# Reading a minibinder interface on a cupin domain

The binder covers a surface made of β-strands and adjoining loops on a cupin domain-containing protein from unclassified Lentisphaerota. This surface mixes basic, acidic and nonpolar side chains, and a 63-residue minibinder meets it with helices and loops. All structures and binding outcomes here are computed predictions, not measurements.

Target sequence: MIKLAGTYELETRKNMKSGPGEVTLEKFFVKEDFGGGQRVRVCSKLILPPGSGIGLHAHEGEDEVYIVTKGRGKVNDNGTIAEITVGDTVLTGKGNSHAVECVGDETLEIIALVVTY

Starting binder: GAAEPFYSEAELRYMIREARERIANPGQDPDDVGYPPLPLAQEVRQNERVLAFLQRMLREVQQ

Folding the sequences together gives this model.
């Protein structure tokens, strides 16, 4: 299955997880696209313009992977704080909490994958 | 000290109240964008983890 850039379904959330601004999800693949028994809950690009973020939330019974593809961000991964940029990755699971915010004047884009246990 | 807290005490108290409300009223999170939606018990456990994390941070700020 091939999906072309610019054709994805978009979904916007204001104050996602009590974070600032608006975040847009560009949905690459949804459950119906996968075979039976798949454990992917989210397969999307997260688009965080300047002033936006995703507030603190936890992943238990699932893991979330972030892959930064554009811009710069600030992540709080269970108390570890770091700036992230293109090529950096974050893995959060095992009941840990994380939050992320866009840094600077360039939009932050992250590929997000959530996999259930 | 040498390190500034990541959240203010006021921010932490607000976030703790929000986490407690989500624990008490599961299945109403508009920001669960995954499919299928989280089972209610799993949503509660995740918010309990957030609450515990926030309470630890609050104790550190109050010292």
């Amino acid at each position: 299955m091939i999906k072309l850039a610019g054709t994805y379904e978009l979904e916007t959330r204001k104050n996602m997880k009590s974070g600032p601004g608006e975040v847009t999800l560009e949905k690459f693949f949804v459950k119906e696209d996968f075979g039976g028994g798949q454990r992917v809950r989210v397969c999307s690009k997260l688009i965080l313009p300047p002033g936006s973020g995703i507030g603190l939330h936890a992943h238990e019974g699932e893991d979330e992977v972030y892959i930064v593809t554009k811009g710069r961000g600030k992540v709080n991964d269970n108390g570890t704080i770091a700036e992230i940029t293109v090529g950096d990755t974050v893995l959060t699971g095992k009941g840990n909490s994380h939050a992320v915010e866009c840094v600077g004047d360039e939009t932050l884009e992250i590929i997000a994958l959530v996999v259930t246990y | 000290g040498a390190a500034e807290p990541f959240y203010s005490e006021a921010e932490l108290r607000y976030m703790i109240r929000e986490a407690r409300e989500r624990i008490a009223n599961p299945g109403q999170d508009p920001d669960d964008v995954g499919y299928p939606p989280l089972p209610l018990a799993q949503e509660v456990r995740q918010n309990e983890r957030v609450l515990a994390f926030l309470q630890r941070m609050l104790r550190e700020v109050q010292q």

At the start, the binder's middle loop lies against target R13, M16, K17, L25 and R41. Its second helix runs along target L56 to E62, and binder F6 rests against target K74, N76 and I81. Each mutant makes one replacement in the best design so far and is compared with that design.

## 1. R22S

For R22S, the predicted verdict is a loss. Binder R22, in the first helix, only grazes target S18, and serine makes no lasting contact. Binder Y35 also loses its packing against target K31. The long side chain may help seat this edge of the interface, although so light a contact explains little. R22 stays.

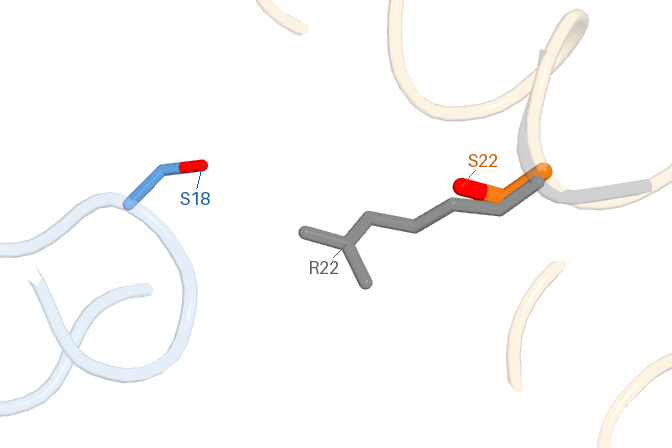
R22S near target S18, with the old side chain in gray, the new one in orange and target residues in blue. In every panel, a dashed line is a polar contact in that particular model; the text counts only contacts that most of the models share.

## 2. Y7M

Y7M is predicted to be probably indistinguishable from the best design so far. In the binder's opening loop, Y7 brushes target L56, N76 and A99, whereas methionine settles against L56 alone. One firmer nonpolar contact seems to be a fair exchange for several light ones. Y7 is retained.

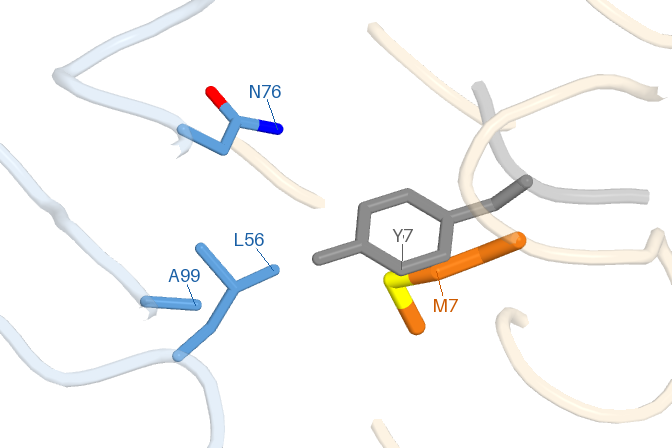
Y7M with target L56, N76 and A99.

## 3. Y35V

In terms of predicted binding, Y35V is a step backward. Binder Y35, in the middle loop, leans against target K31 and forms a backbone-to-backbone hydrogen bond with target R41. The valine mutant cannot be placed reliably, so its contacts are unknown. Valine has the same backbone groups, which suggests that the tyrosine side chain matters, and Y35 remains.

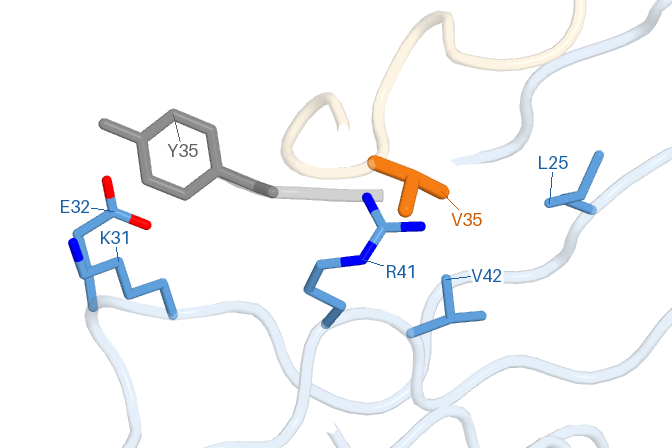
Y35V laid onto the earlier design's pose, with target L25, K31, E32, R41 and V42.

## 4. D31L

D31L in the binder is predicted to weaken binding. D31, also in the middle loop, lies against target M16 and K17 and hydrogen-bonds to the K17 backbone. Leucine keeps only the M16 contact. It is similar to aspartate in shape but cannot accept a side-chain hydrogen bond, which probably accounts for the loss. The replacement is dropped.

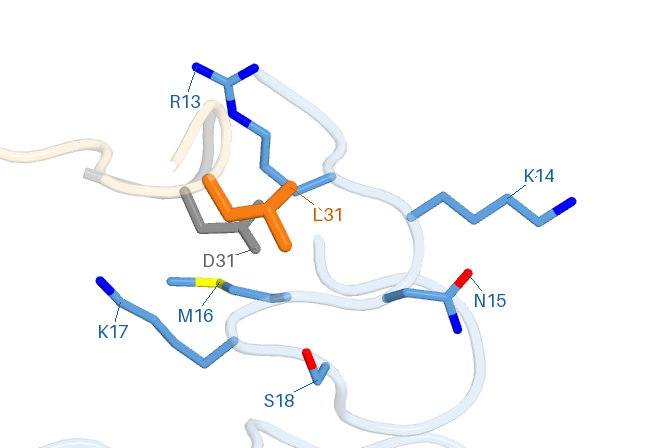
D31L beside the target stretch from R13 to S18.

## 5. Q46E

Q46E is likely to be detrimental to predicted binding. From the second helix, binder Q46 contacts target A58 and E60 and hydrogen-bonds to the E60 backbone and to E62. Glutamate keeps the packing, loses both bonds and brings a negative charge close to E62, a plausible source of the penalty.

The middle loop also shifts. Among other changes, binder D32 replaces D29 as the salt-bridge partner of target K17, and binder P30 loses its backbone bond to target R13. Q46 is kept.

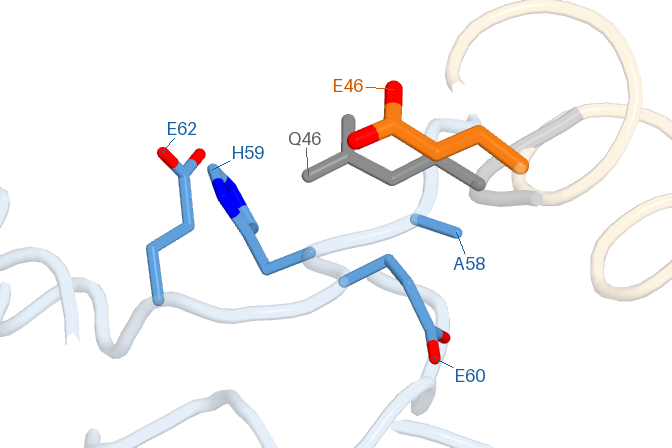
Q46E with target A58, H59, E60 and E62.

## 6. V33D

The modelled interface after V33D is plausibly more stable. Binder V33 sits against target R13, M16 and L25. Aspartate instead lies along M16 and K17 and forms a salt bridge with K17, while binder D29 gives up its own bridge to that lysine. Binder P30 loses its bond to target R13, and D31 leaves M16.

Meanwhile, binder Y35 gains contacts with target M16, L25 and V42. The benefit may therefore come from both the new charge pair and a rearranged loop that lets the aromatic ring reach nonpolar surface. V33D is carried forward, and this mutant becomes the best design so far.

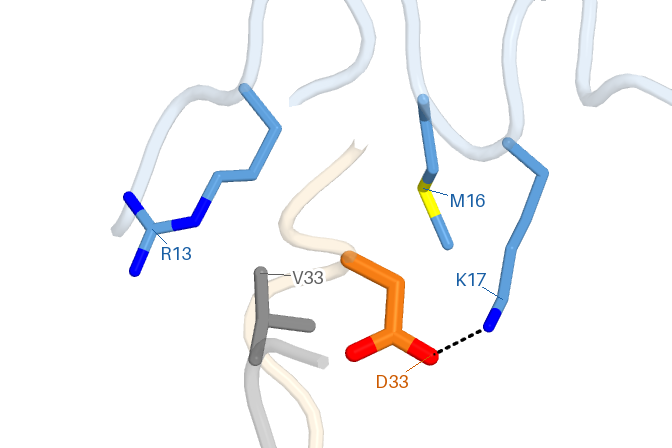
V33D with target R13, M16 and K17, the old binder laid onto the new pose.

## 7. Q42A

For Q42A, the predicted verdict is a large loss. Binder Q42, in the second helix, hydrogen-bonds to the backbone of target E60. Alanine has neither the reach nor the polar group for this and makes no persistent contact. The bond from binder Q46 to target E62 disappears too, suggesting that the two glutamines work as a network. Q42 stays.

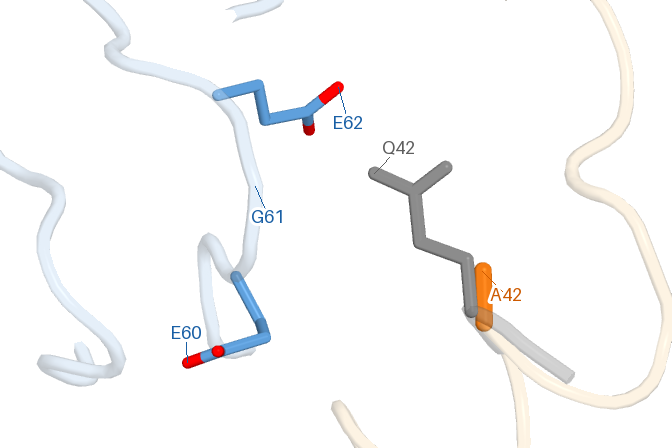
Q42A with target E60, G61 and E62.

## 8. Y35V

Y35V, now made alongside D33, probably binds far more loosely than the best design so far, according to the prediction. In this background, binder Y35 nestles against target M16, L25 and V42 and hydrogen-bonds to target E64. The mutant again has no trustworthy placement. Valine lacks both the ring and the hydroxyl, and the larger penalty fits a tyrosine that now does more work. Y35 is kept.

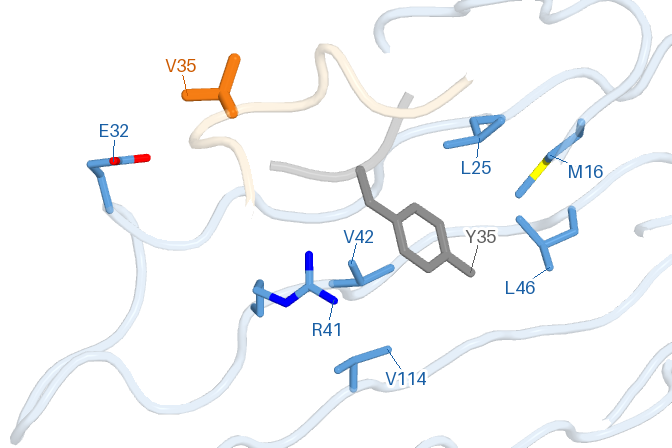
Y35V laid onto the earlier design's pose, with target residues including M16, L25, R41 and V42.

## 9. Q46E

In terms of predicted binding, Q46E in the D33 background is neither a gain nor a loss. Glutamate again trades the hydrogen bond to target E62 for a close approach of like charges, and it loses contact with target H59. This time, however, the bond to the E60 backbone survives in the model.

Elsewhere, binder F6 gains target V75 and A99 and binder Y7 bonds to the target L56 backbone, while binder M15, Y35 and F53 each lose some packing. The surviving bond and new contacts may offset the repulsion, so the cost of a replacement can depend on its background. Q46 remains.

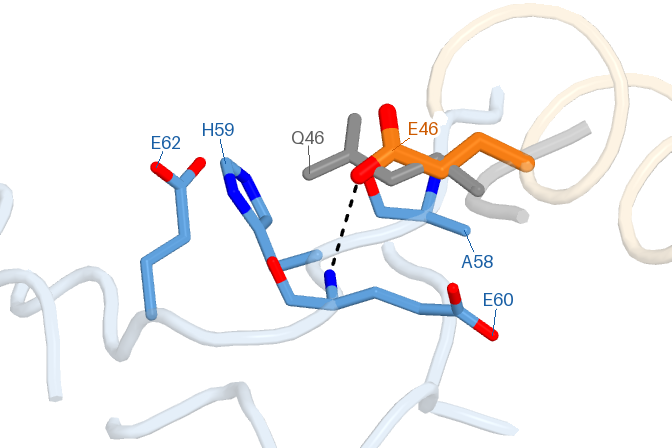
Q46E in the D33 background, with target A58, H59, E60 and E62.

## 10. F53M

F53M in the binder is predicted to leave binding about as it is. From the second helix, F53 covers target L56, N78, G79 and S97, while methionine reaches only L56 and N78. The extra contacts of binder F6 and Y7 seen in mutant 9 reappear. A flexible nonpolar side chain seems adequate here, perhaps helped by those additions. F53 is retained.

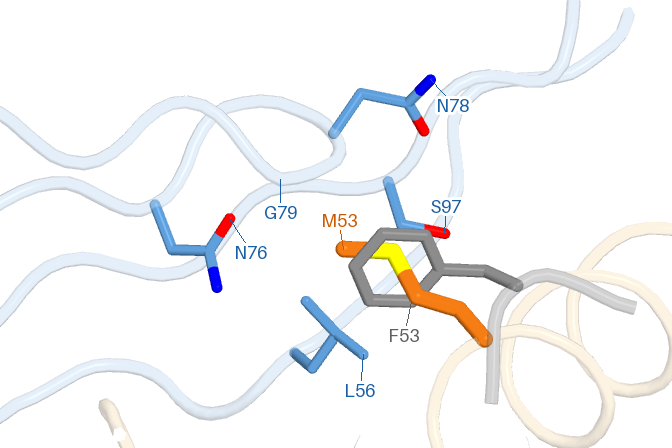
F53M with target L56, N76, N78, G79 and S97.

## 11. Q55R

Q55R is likely to be neutral for predicted binding. Position 55 lies in the binder's second helix, and neither glutamine nor arginine keeps in touch with the target. The added charge has no partner across the interface, which is consistent with the lack of effect. Q55 stays.

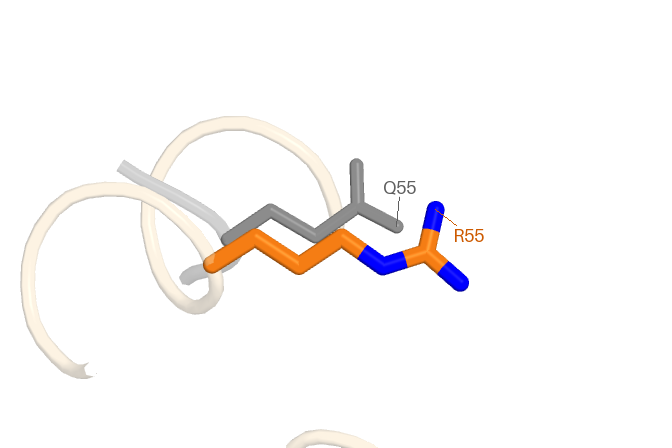
Q55R, with no target residue close enough to be drawn.

## 12. R49K

The modelled interface after R49K is plausibly as stable as before. Binder R49, in the second helix, rests against target G95, and lysine does the same. Both are long and positively charged, so the particular shape of arginine's tip appears unnecessary. The replacement is not carried forward.

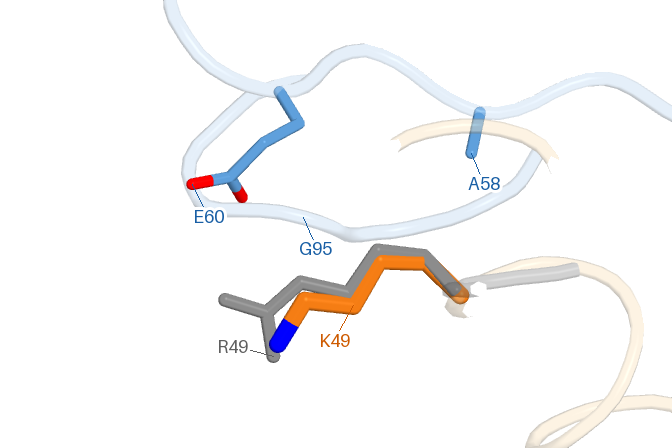
R49K with target A58, E60 and G95.

## 13. Y35R

For Y35R, the predicted verdict is a large loss. Binder Y35 joins nonpolar contacts at target M16, L25 and V42 to a hydrogen bond with target E64, and the arginine mutant yields no dependable arrangement. Arginine is large and can donate hydrogen bonds, but its flexible, charged side chain is presumably a poor substitute for an aromatic ring here. Y35 remains.

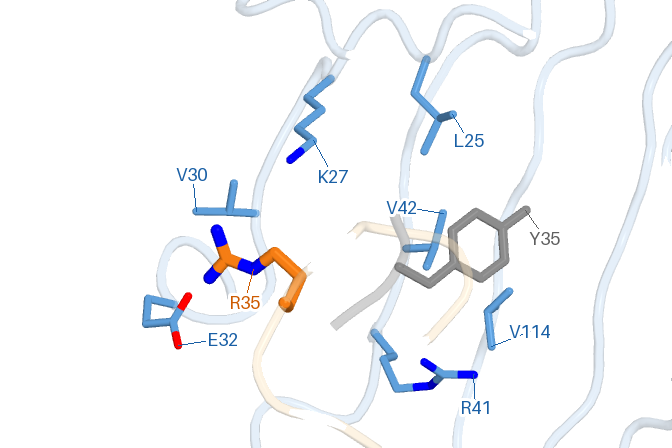
Y35R laid onto the earlier design's pose, with target residues including L25, K27, R41 and V42.

## 14. P36A

P36A is predicted to bind probably more loosely than the best design so far. Binder P36 presses against target R41 and hydrogen-bonds to it through the backbone, while alanine only skims target K31 and R41. Binder D33 loses its packing against target M16 and K17, although D31 gains a backbone bond to target R13. Proline restricts backbone motion, so it may hold this loop in a useful shape. P36 is kept.

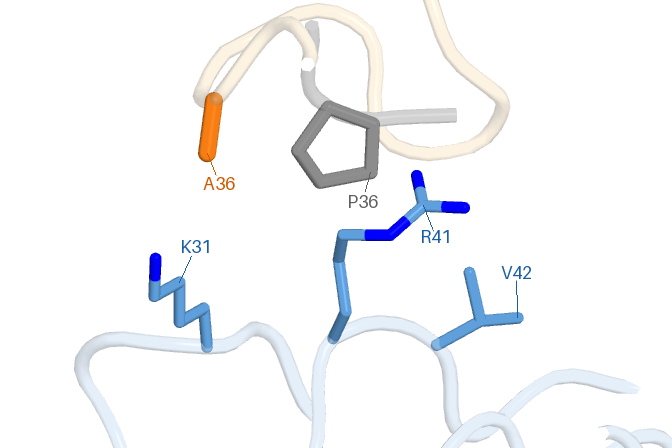
P36A with target K31, R41 and V42.

## 15. Y35L

In terms of predicted binding, Y35L is a long step backward. Leucine might suit the target M16, L25 and V42 that binder Y35 touches, but it has no group to bond with target E64. Its placement is too uncertain to read contacts from. Together, valine, arginine and leucine suggest that neither nonpolar character nor length is enough, though they do not separate the ring's contribution from the hydroxyl's. Y35 stays.

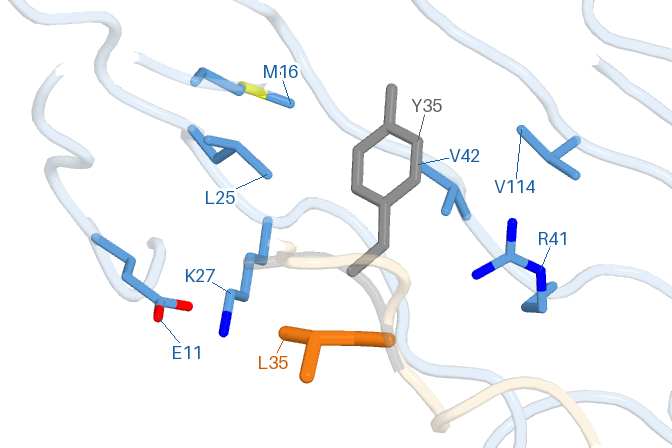
Y35L with target residues including M16, L25, R41 and V42.

## 16. V50T

V50T in the binder is predicted to strengthen binding greatly. V50, in the second helix, lies against target H57 and A58. Threonine has nearly the same shape, with a hydroxyl in place of a methyl group. It keeps the H57 contact and forms a hydrogen bond to the A58 backbone.

Binder F6 and Y7 gain their extra contacts again, and binder F53 loses target G79. Those gains also occur in the neutral mutants 9 and 10, so the new bond to A58 is the likelier explanation. V50T is carried forward with V33D.

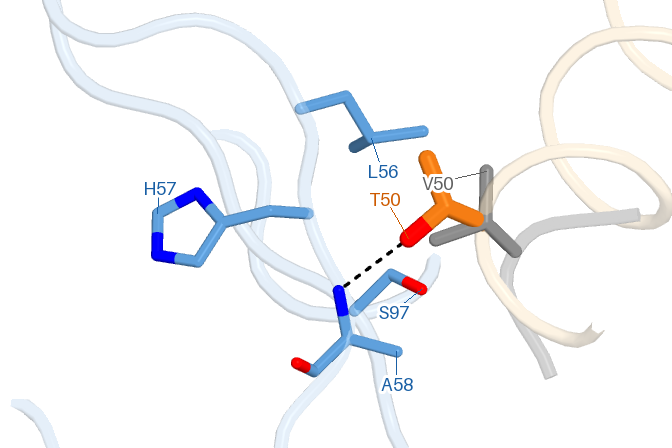
V50T with target L56, H57, A58 and S97.

## 17. M57Q

M57Q is likely to be strongly detrimental to predicted binding. Binder M57, in the second helix, lightly touches target L56 and N76, and glutamine retains only the slight N76 contact. Binder M15 loses target G55 and L56, and Q46 loses target A58. New contacts from binder F6, Y7 and Q46 do not appear to compensate.

The direct contacts are too light to explain so large an effect. Methionine may instead support the nonpolar cluster around target L56, which a polar amide would disturb. M57 is kept.

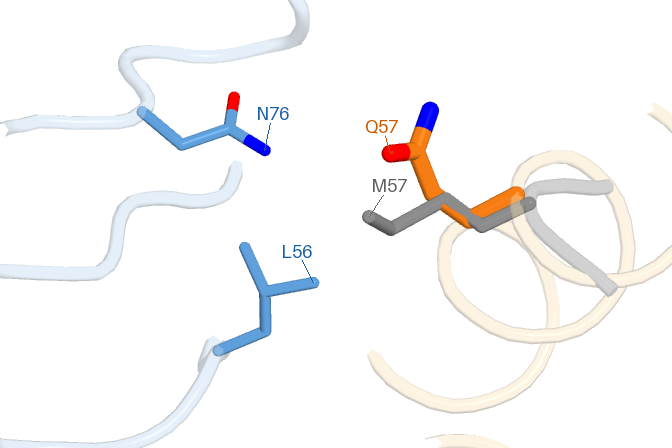
M57Q with target L56 and N76.

## What this target wants from a binder

The best design overall is mutant 16, carrying V33D and V50T, and it is predicted to bind far better than the start.

Final binder: GAAEPFYSEAELRYMIREARERIANPGQDPDDDGYPPLPLAQEVRQNERTLAFLQRMLREVQQ

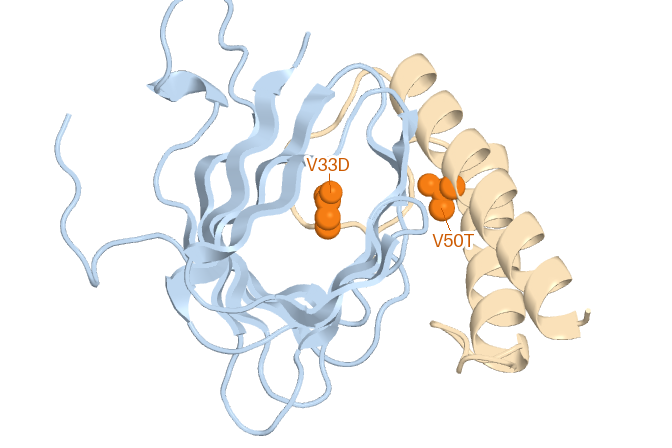
The final complex, with the target in pale blue, the binder in pale orange and the side chains that differ from the start as orange spheres.

In the binder's middle loop, the predictions favor tyrosine at 35, against target M16, L25 and V42 and bonded to E64. They also favor aspartate at 33 to pair with target K17, and proline at 36 beside target R41. Aspartate is preferred to leucine at 31, a comparison made only in the starting design.

Along the second helix, the predictions favor neutral polar side chains that reach the target's backbone: Q42 and Q46 to E60, and T50 to A58. Around target L56, they favor keeping nonpolar side chains, especially binder M57. Binder positions 7, 49, 53 and 55 tolerate the replacements tried.

The changes to avoid are valine, leucine or arginine at 35, alanine at 36 or 42, serine at 22 and glutamine at 57. Glutamate at 46, close to target E62, is at best neutral in the predictions.